Target, an RNA polymerase sigma-70 domain-containing protein from Pseudomonadota, possibly a single domain of it: MREDSTRRLQLALEGLDERSRDILQRRWLADSKETLHDLADVYGVSAERIRQLEKNAMKKLRQKMGEPMVA

Starting binder, a nanobody of 121 residues: EVQLLESGGGLVQPGGSLRLSCAASGFTFSDYNMSWVRQAPGKGPEWVSGIHYFFLTTYYADSVKGRFTISRDNSKNTLYLQMNSLRAEDTAVYYCARDDPDYDPGYFDYRGQGTLVTVSS

Folding the sequences together gives this model.
């Protein structure tokens, strides 16, 4: 069951621009999840800017997938 | 109007298990990260575990990794915490907390009244 959701997620992530995909992967999907401040340091922007970029990336991802992961 | 109601607490022996539940209402449960926070007698609150609203990825404080499992059932608006291998130091009031999905885990804006877990011989 989770393999179907995982494949849907991979396809949706591939449909995002590189920055959006990187933010979501590093913040929530990687083994060592990064904070807003961690990414702010990486991208040389404010933590608030990372928060907004993530919010927009989630909006795009949700539109692409239509529904969240299945637990 | 946001309501979070914890249940499942009680008295258990060391090494035992308990499953906590949290019934959520007054908001769209499936749009929020959720956390468990505990407060031992005479101590400050301690974040225990969290779960992402969309990816369902889970997070744990080092003190509970490998022993506790957080889960959610969005169809029932319910958050769970399975606690295994309980120790005396796990004795606390456990609170269900709604996290802001735009921030890091543990930045909650609402919590319930809590359920007491006592681990004692």
């Amino acid at each position: 069951m989770r393999e179907d959701s995982t494949r849907r997620l991979q396809l949706a992530l591939e449909g995002l621009d590189e920055r959006s995909r990187d933010i979501l992967q590093r913040r929530w999907l990687a083994d060592s999840k990064e904070t807003l401040h961690d990414l702010a340091d990486v991208y040389g922007v404010s933590a608030e800017r990372i928060r907004q970029l993530e919010k927009n990336a989630m909006k795009k991802l949700r539109q692409k997938m239509g529904e969240p992961m299945v637990a | 109007e946001v309501q979070l109601l914890e249940s499942g607490g009680g008295l258990v022996q060391p090494g035992g298990s308990l499953r906590l539940s949290c019934a959520a209402s007054g908001f769209t449960f499936s749009d929020y990260n959720m956390s468990w926070v505990r407060q031992a007698p005479g101590k400050g609150p301690e974040w225990v575990s969290g779960i992402h609203y969309f990816f369902l990825t889970t997070y744990y404080a080092d003190s509970v990794k490998g022993r506790f499992t957080i889960s959610r059932d969005n169809s029932k608006n319910t958050l769970y915490l399975q606690m295994n291998s309980l120790r005396a130091e796990d004795t606390a009031v456990y609170y269900c907390a709604r996290d802001d999905p735009d921030y890091d885990p543990g930045y909650f804006d609402y919590r319930g009244q809590g359920t007491l877990v006592t681990v004692s011989s």

The site is largely helical. Target residues L9, L24, W28, L29, M58 and L61 form a hydrophobic patch around F55 in the binder's CDR2 loop, while binder F54 and L56 lie along the target's C-terminal stretch. The binder's CDR3 meets a more polar area, where D102 forms salt bridges with target R51 and K55, and D104 with target R27.

Numbering is sequential along each chain and follows no antibody scheme. All structures and outcomes here are computed predictions, untested by experiment. Each candidate is built on and compared with the current lead, initially the starting binder.

What happens to affinity when N33T and Y103G are introduced into the binder?

Result: Predicted affinity falls. Binder position 33 loses its light touch on target W28. Y103 rests against target R51, whereas glycine only grazes R27, and the salt bridge from binder D102 to R51 also disappears. Removing the ring may loosen CDR3, but the two substitutions are not separated here.

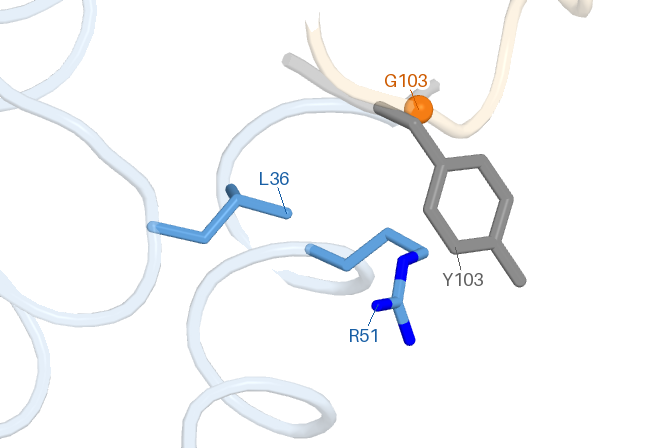
Y103G near target L36 and R51, with the old side chain in gray, the new in orange and target residues in blue. Dashes in these pictures mark polar contacts in a single prediction; only those that persist from model to model count as bonds in the text.

Is N33D an upgrade over the current lead?

Result: No, it is a large predicted downgrade. Binder N33 only brushes target W28, yet with aspartate the binder has no reliable placement. So slight a contact does not explain the loss, though the added charge may be poorly accommodated in this sequence.

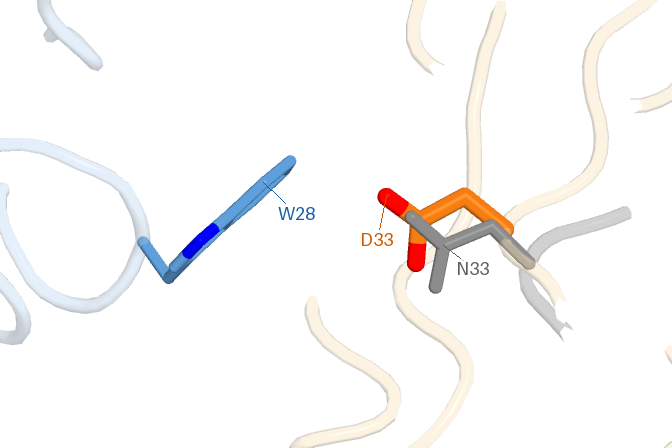
N33D beside target W28.

Do T57I, Y59W and D104E together tend to improve or spoil binding?

Result: They are predicted to spoil it. Binder I57 lies against target W28 but lacks the hydroxyl that hydrogen-bonds T57 to its backbone. W59 keeps the tyrosine's contacts with target W28 and K33. D104 pairs with target R27, touches T35 and bonds to the L36 backbone, while the longer E104 barely engages any of them. The lost polar contacts are a likely cause.

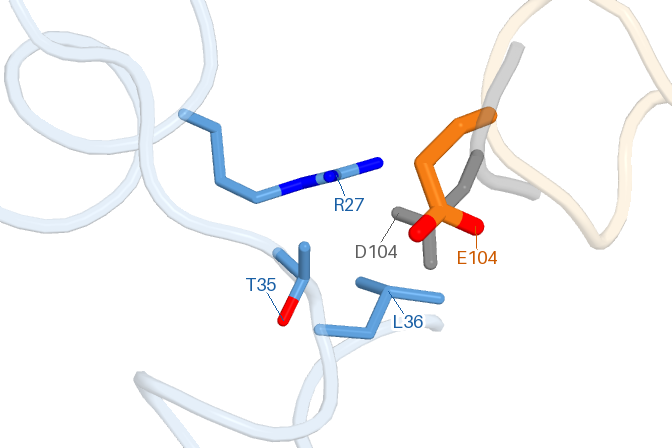
D104E with target R27, T35 and L36.

Does F54R damage binding to the target?

Result: It does; predicted binding suffers badly. Binder F54 nestles among target M58, L61, R62, M65, E67 and P68, and its backbone bonds to that of M69. With arginine, no credible complex emerges, probably because a positive charge suits neither these largely nonpolar surroundings nor the nearby R62.

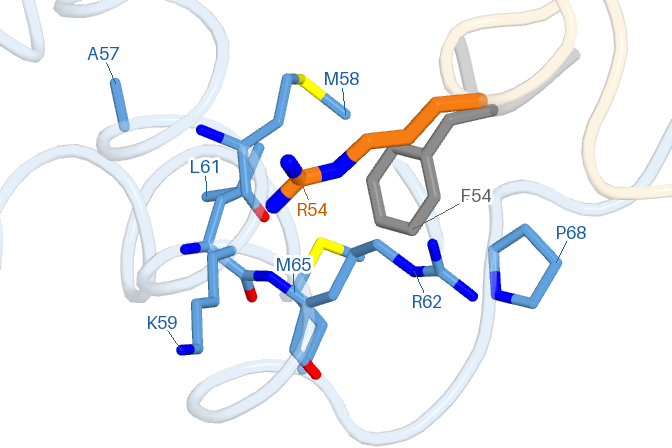
F54R overlaid on the lead's pose, among target M58, L61, R62, M65 and P68.

Do Y53F and P105N improve or worsen binding?

Result: They worsen predicted binding. Binder F53 sits more firmly against target M58 and R62 than tyrosine does, but N105 gives up proline's contact with target W28. Elsewhere, binder H52 gains target M58, Y59 replaces T57 in bonding to the target's W28 backbone, Y103 leaves target R51, and D104 loses its salt bridge. The CDR3 losses may outweigh the CDR2 gains.

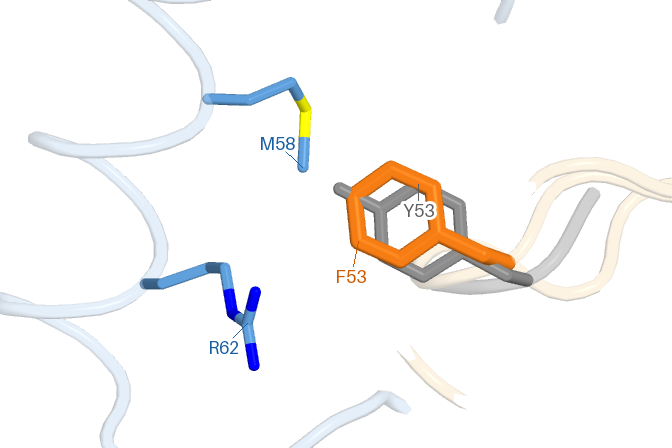
Y53F beside target M58 and R62.

What happens to affinity when the binder takes D102S?

Result: Predicted affinity rises, and this candidate becomes the current lead. Serine gives up the salt bridges to target R51 and K55, but touches both residues and hydrogen-bonds to R51. A small neutral side chain may cost less to strip of water, so opposite charges are not automatically the best pairing.

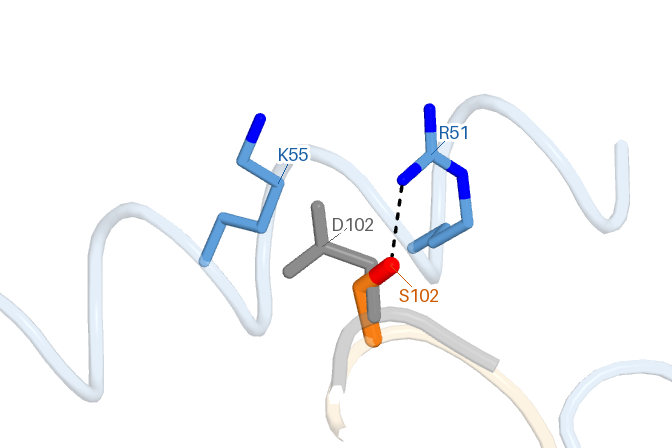
D102S with target R51 and K55.

Is P105R an upgrade over the current lead, which now carries S102?

Result: No, it is a predicted downgrade. Arginine keeps proline's contact with target W28, reaches K33 and bonds to the R27 backbone, while binder Y59 loses its hold on K33. In this sequence, the added contacts may not repay that loss or the loss of proline's rigidity.

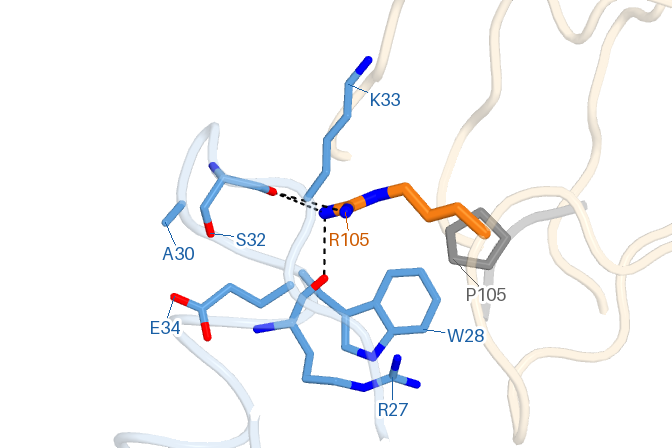
P105R near target R27, W28, K33 and E34.

Does H52F tend to improve or spoil binding?

Result: It is predicted to spoil it severely. Binder H52 rests on target W28, and with phenylalanine the binder cannot be placed with confidence. The larger ring may not fit at this edge of the hydrophobic patch, or histidine's polar nitrogens may be needed.

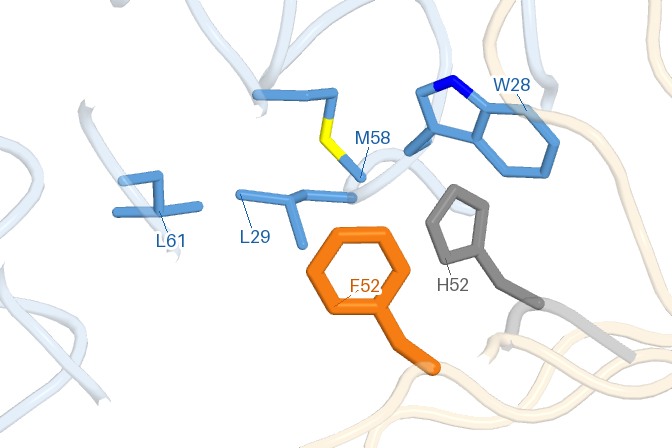
H52F near target W28, L29, M58 and L61.

Does combining D31T, Y103R and P105R damage binding?

Result: It doesn't; predicted binding improves, and all three substitutions enter the current lead. Binder D31, by now only grazing target R62, becomes a threonine with no lasting contact. R103 keeps the tyrosine's backbone hydrogen bond to target R27 and its contact with R51, despite the like charges. R105 again engages target R27, W28 and K33. Since P105R alone fares worse, the gain seems to need one or both of its companions, though their contacts do not show why.

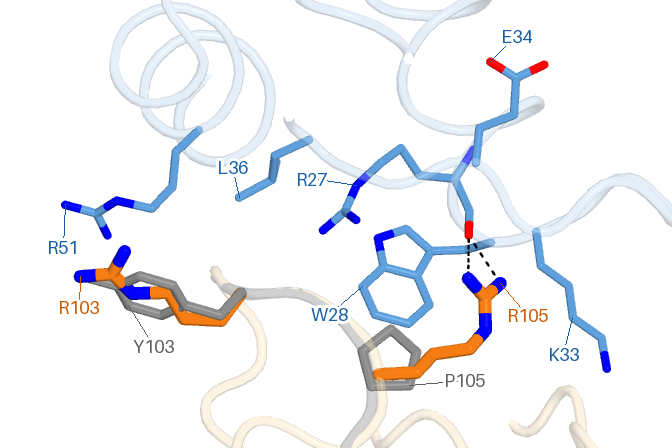
Y103R and P105R with target R27, W28, K33 and R51.

Do F55I and R105M improve or worsen binding?

Result: They worsen predicted binding. Binder F55 touches target L9, W28, L29, M58 and L61, of which isoleucine keeps only L29. M105 still lies against target W28 and K33 but loses arginine's bond to the R27 backbone. Binder H52 gains target M58, while F54 leaves target L61 and T57 loses its hydrogen bond. Both a less well filled patch and the missing bonds could contribute.

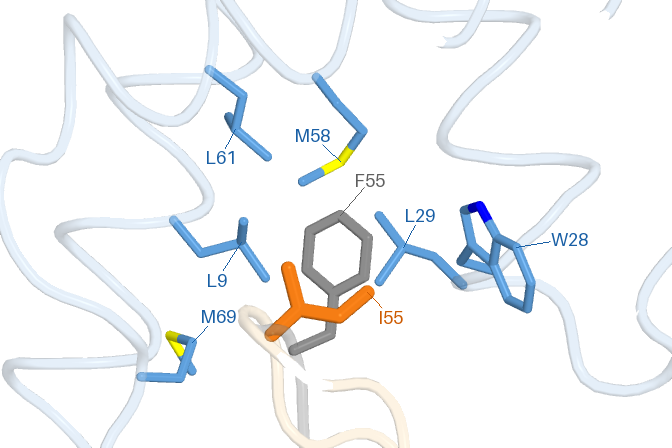
F55I among target L9, W28, L29, M58 and L61.

What happens to affinity when Y53R, R103E and R105K are introduced?

Result: Predicted affinity falls sharply, and the complex has no dependable arrangement. Binder Y53 lightly touches target M58, R62 and P68, so arginine there may be repelled by R62. Lysine at 105 may not reproduce arginine's bond to the target's R27 backbone. Glutamate at 103 looks complementary to target R51, but its own effect cannot be separated from the others.

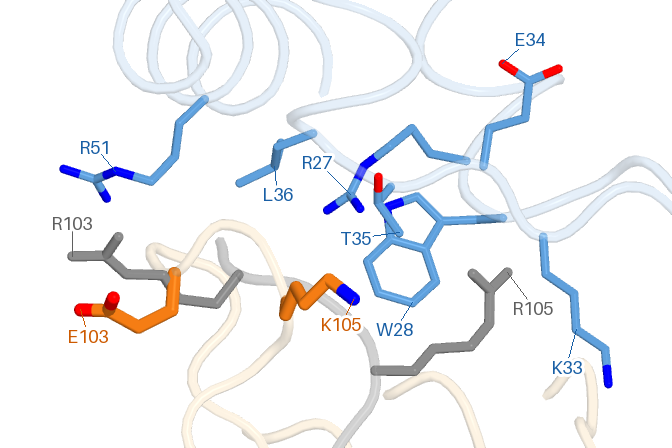
R105K and R103E overlaid on the lead's pose, near target R27, W28, K33 and R51.

Is H52L an upgrade over the current lead?

Result: No, it is a large predicted downgrade. Leucine replaces the ring that lies on target W28, and no convincing binding mode remains. As phenylalanine also fails here, hydrophobicity alone seems insufficient, and histidine's compact, flat, polar ring probably matters.

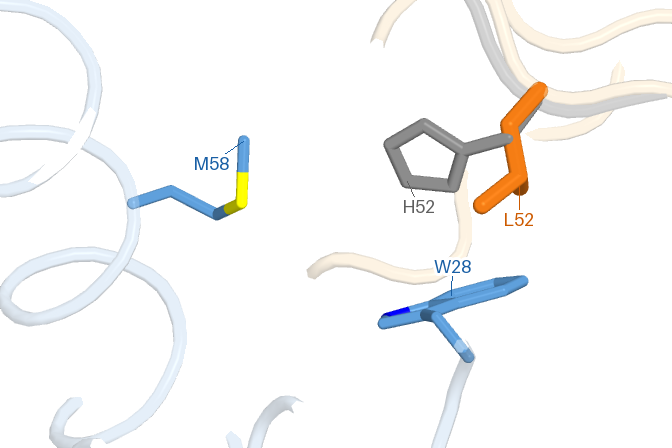
H52L overlaid on the lead's pose, beside target W28 and M58.

Does F55I on its own tend to improve or spoil binding?

Result: It is predicted to spoil it badly. Isoleucine holds target L29, M58 and L61 but loses L9 and W28. Binder S102 and R103 also lose contacts with target R51, and S102 with K55, although H52 gains target M58 and R105 bonds to the target's K33 backbone. The smaller, branched side chain probably cannot span the patch as the aromatic ring does.

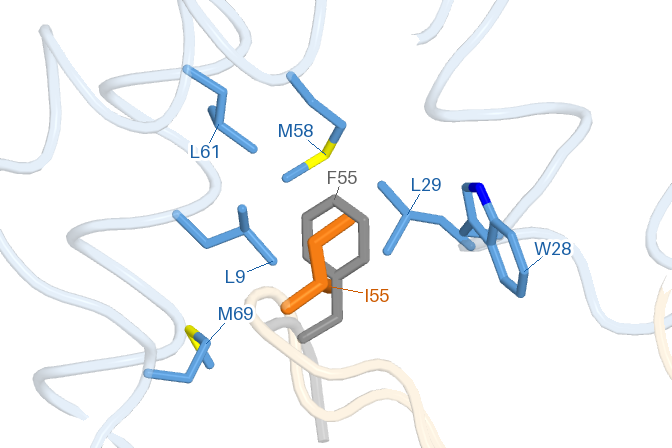
F55I with target L9, W28, L29, M58 and L61.

Does F108V damage binding to the target?

Result: It doesn't; predicted binding is about the same, and the current lead keeps F108. Neither side chain at this CDR3 position makes lasting contact with the target, which is consistent with the neutral outcome.

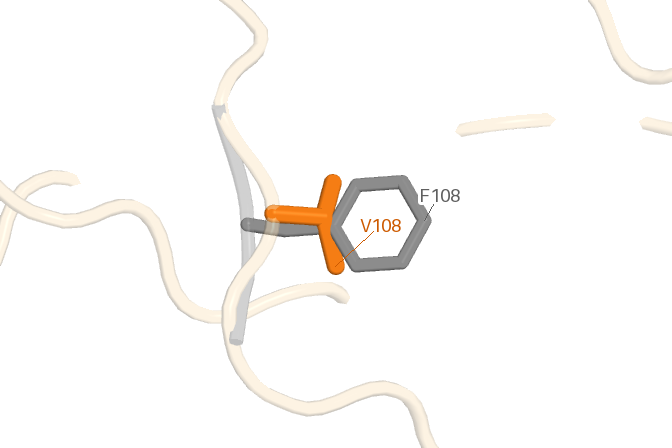
F108V, with no target residue close enough to draw.

Do N33D and F108V together improve or worsen binding?

Result: They improve predicted binding, and both join the current lead. Binder D33 only brushes target W28, as asparagine does, and V108 has no lasting target contact. The changes lie elsewhere: binder H52 gains target M58, F55 gains target L24, and P101 forms a backbone hydrogen bond with target R51. Meanwhile, binder Y59 loses a bond to the target's W28 backbone, and S102 leaves target R51 and K55. The pair may reposition the loops indirectly. N33D alone fares far worse in the starting binder, so its effect seems to depend on V108, the substitutions adopted earlier, or both.

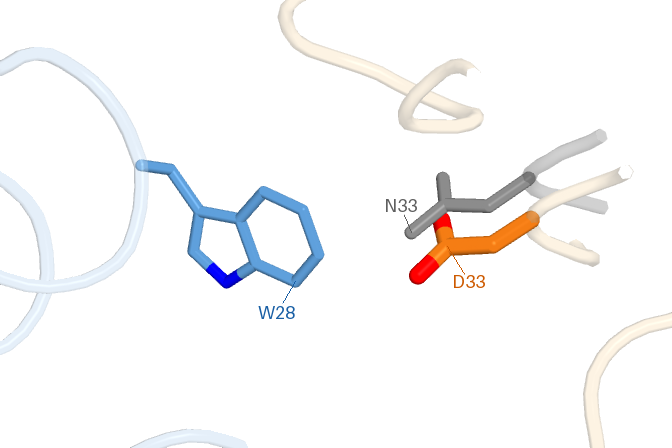
N33D next to target W28.

What happens to affinity when R105P restores the starting proline?

Result: Predicted affinity falls steeply, and the binder's placement becomes uncertain. In the current lead, R105 bonds to the backbones of target R27, K33 and E34 and lies against W28 and K33, despite R27's nearby positive charge. Proline cannot donate those hydrogen bonds. It serves well in earlier leads, so the altered binder appears to have come to rely on arginine.

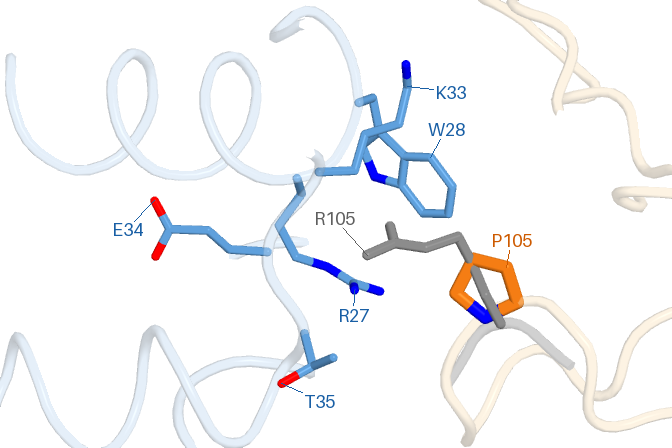
R105P near target R27, W28, K33 and E34.

Is F54R an upgrade when made in this current lead?

Result: No, it is again a large predicted downgrade, with no trustworthy complex. Binder F54 has the same contacts as at the start, including target M58, L61, M65 and P68. Failure in two different sequences strengthens the inference that this spot needs a nonpolar side chain.

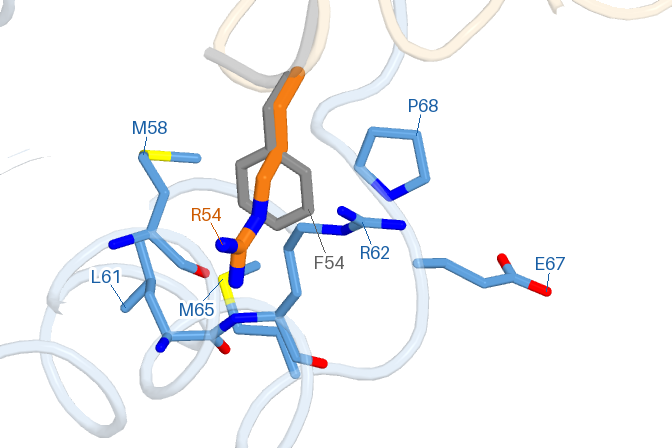
F54R overlaid on the lead's pose, among target M58, L61, R62, M65, E67 and P68.

Do Y53A, F54Y and T57W together tend to improve or spoil binding?

Result: They are predicted to spoil it severely, leaving no reliable placement. Alanine removes a ring that grazes target M58, R62 and P68. Tyrosine brings a hydroxyl into the mostly nonpolar surroundings of binder F54, and bulky tryptophan replaces the threonine that bonds to the target's W28 backbone. Any of the three could be responsible.

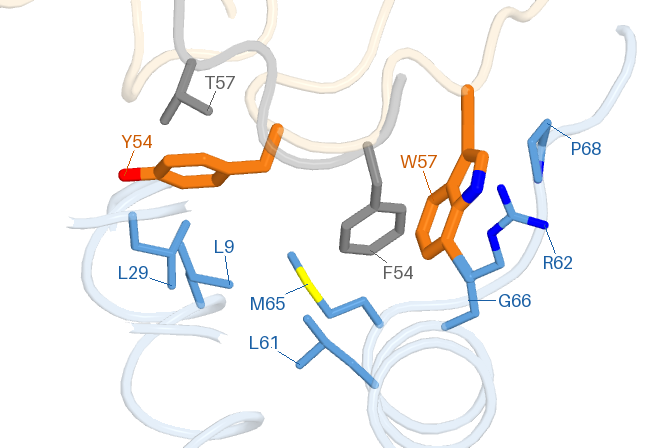
F54Y and T57W near target L9, L29, L61, R62, M65 and P68.

The best design overall carries D31T, N33D, D102S, Y103R, P105R and F108V. It is predicted to bind far better than the starting binder, with a confidently modelled interface.

Final sequence: EVQLLESGGGLVQPGGSLRLSCAASGFTFSTYDMSWVRQAPGKGPEWVSGIHYFFLTTYYADSVKGRFTISRDNSKNTLYLQMNSLRAEDTAVYYCARDDPSRDRGYVDYRGQGTLVTVSS

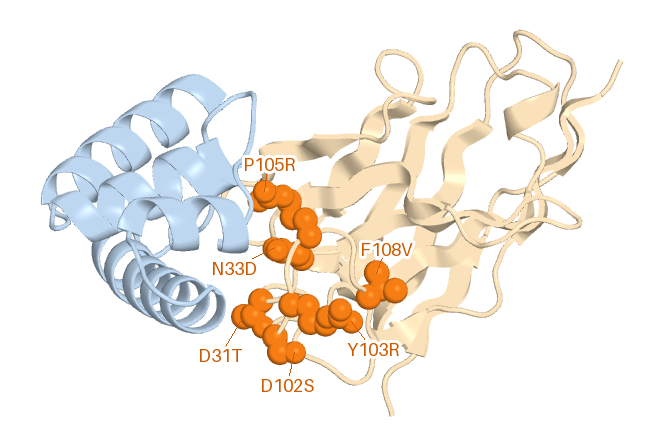
The final complex, with the target in pale blue, the binder in pale orange and side chains that differ from the start as orange spheres.

Against this target, the predictions favor keeping the binder's CDR2 as it starts. That means phenylalanine at 55 to span the hydrophobic patch, phenylalanine at 54 and leucine at 56 along the target's C-terminal stretch, and H52, T57 and Y59 around target W28, with threonine supplying a hydrogen bond. They disfavor arginine at 54, isoleucine at 55 and purely hydrophobic replacements for H52.

In CDR3, the predictions favor a short acidic side chain at 104, facing target R27 and the L36 backbone, and neutral serine over aspartate at 102. Arginine at 105 bonds to the target's backbone, but is favored only in designs that also carry T31 and R103, and returning it to proline in the best design is very costly. Likewise, D33 is favored only in the later sequence with V108. The predictions therefore favor keeping these substitutions together, and avoiding changes that break the polar contacts of binder T57, D104 and R105.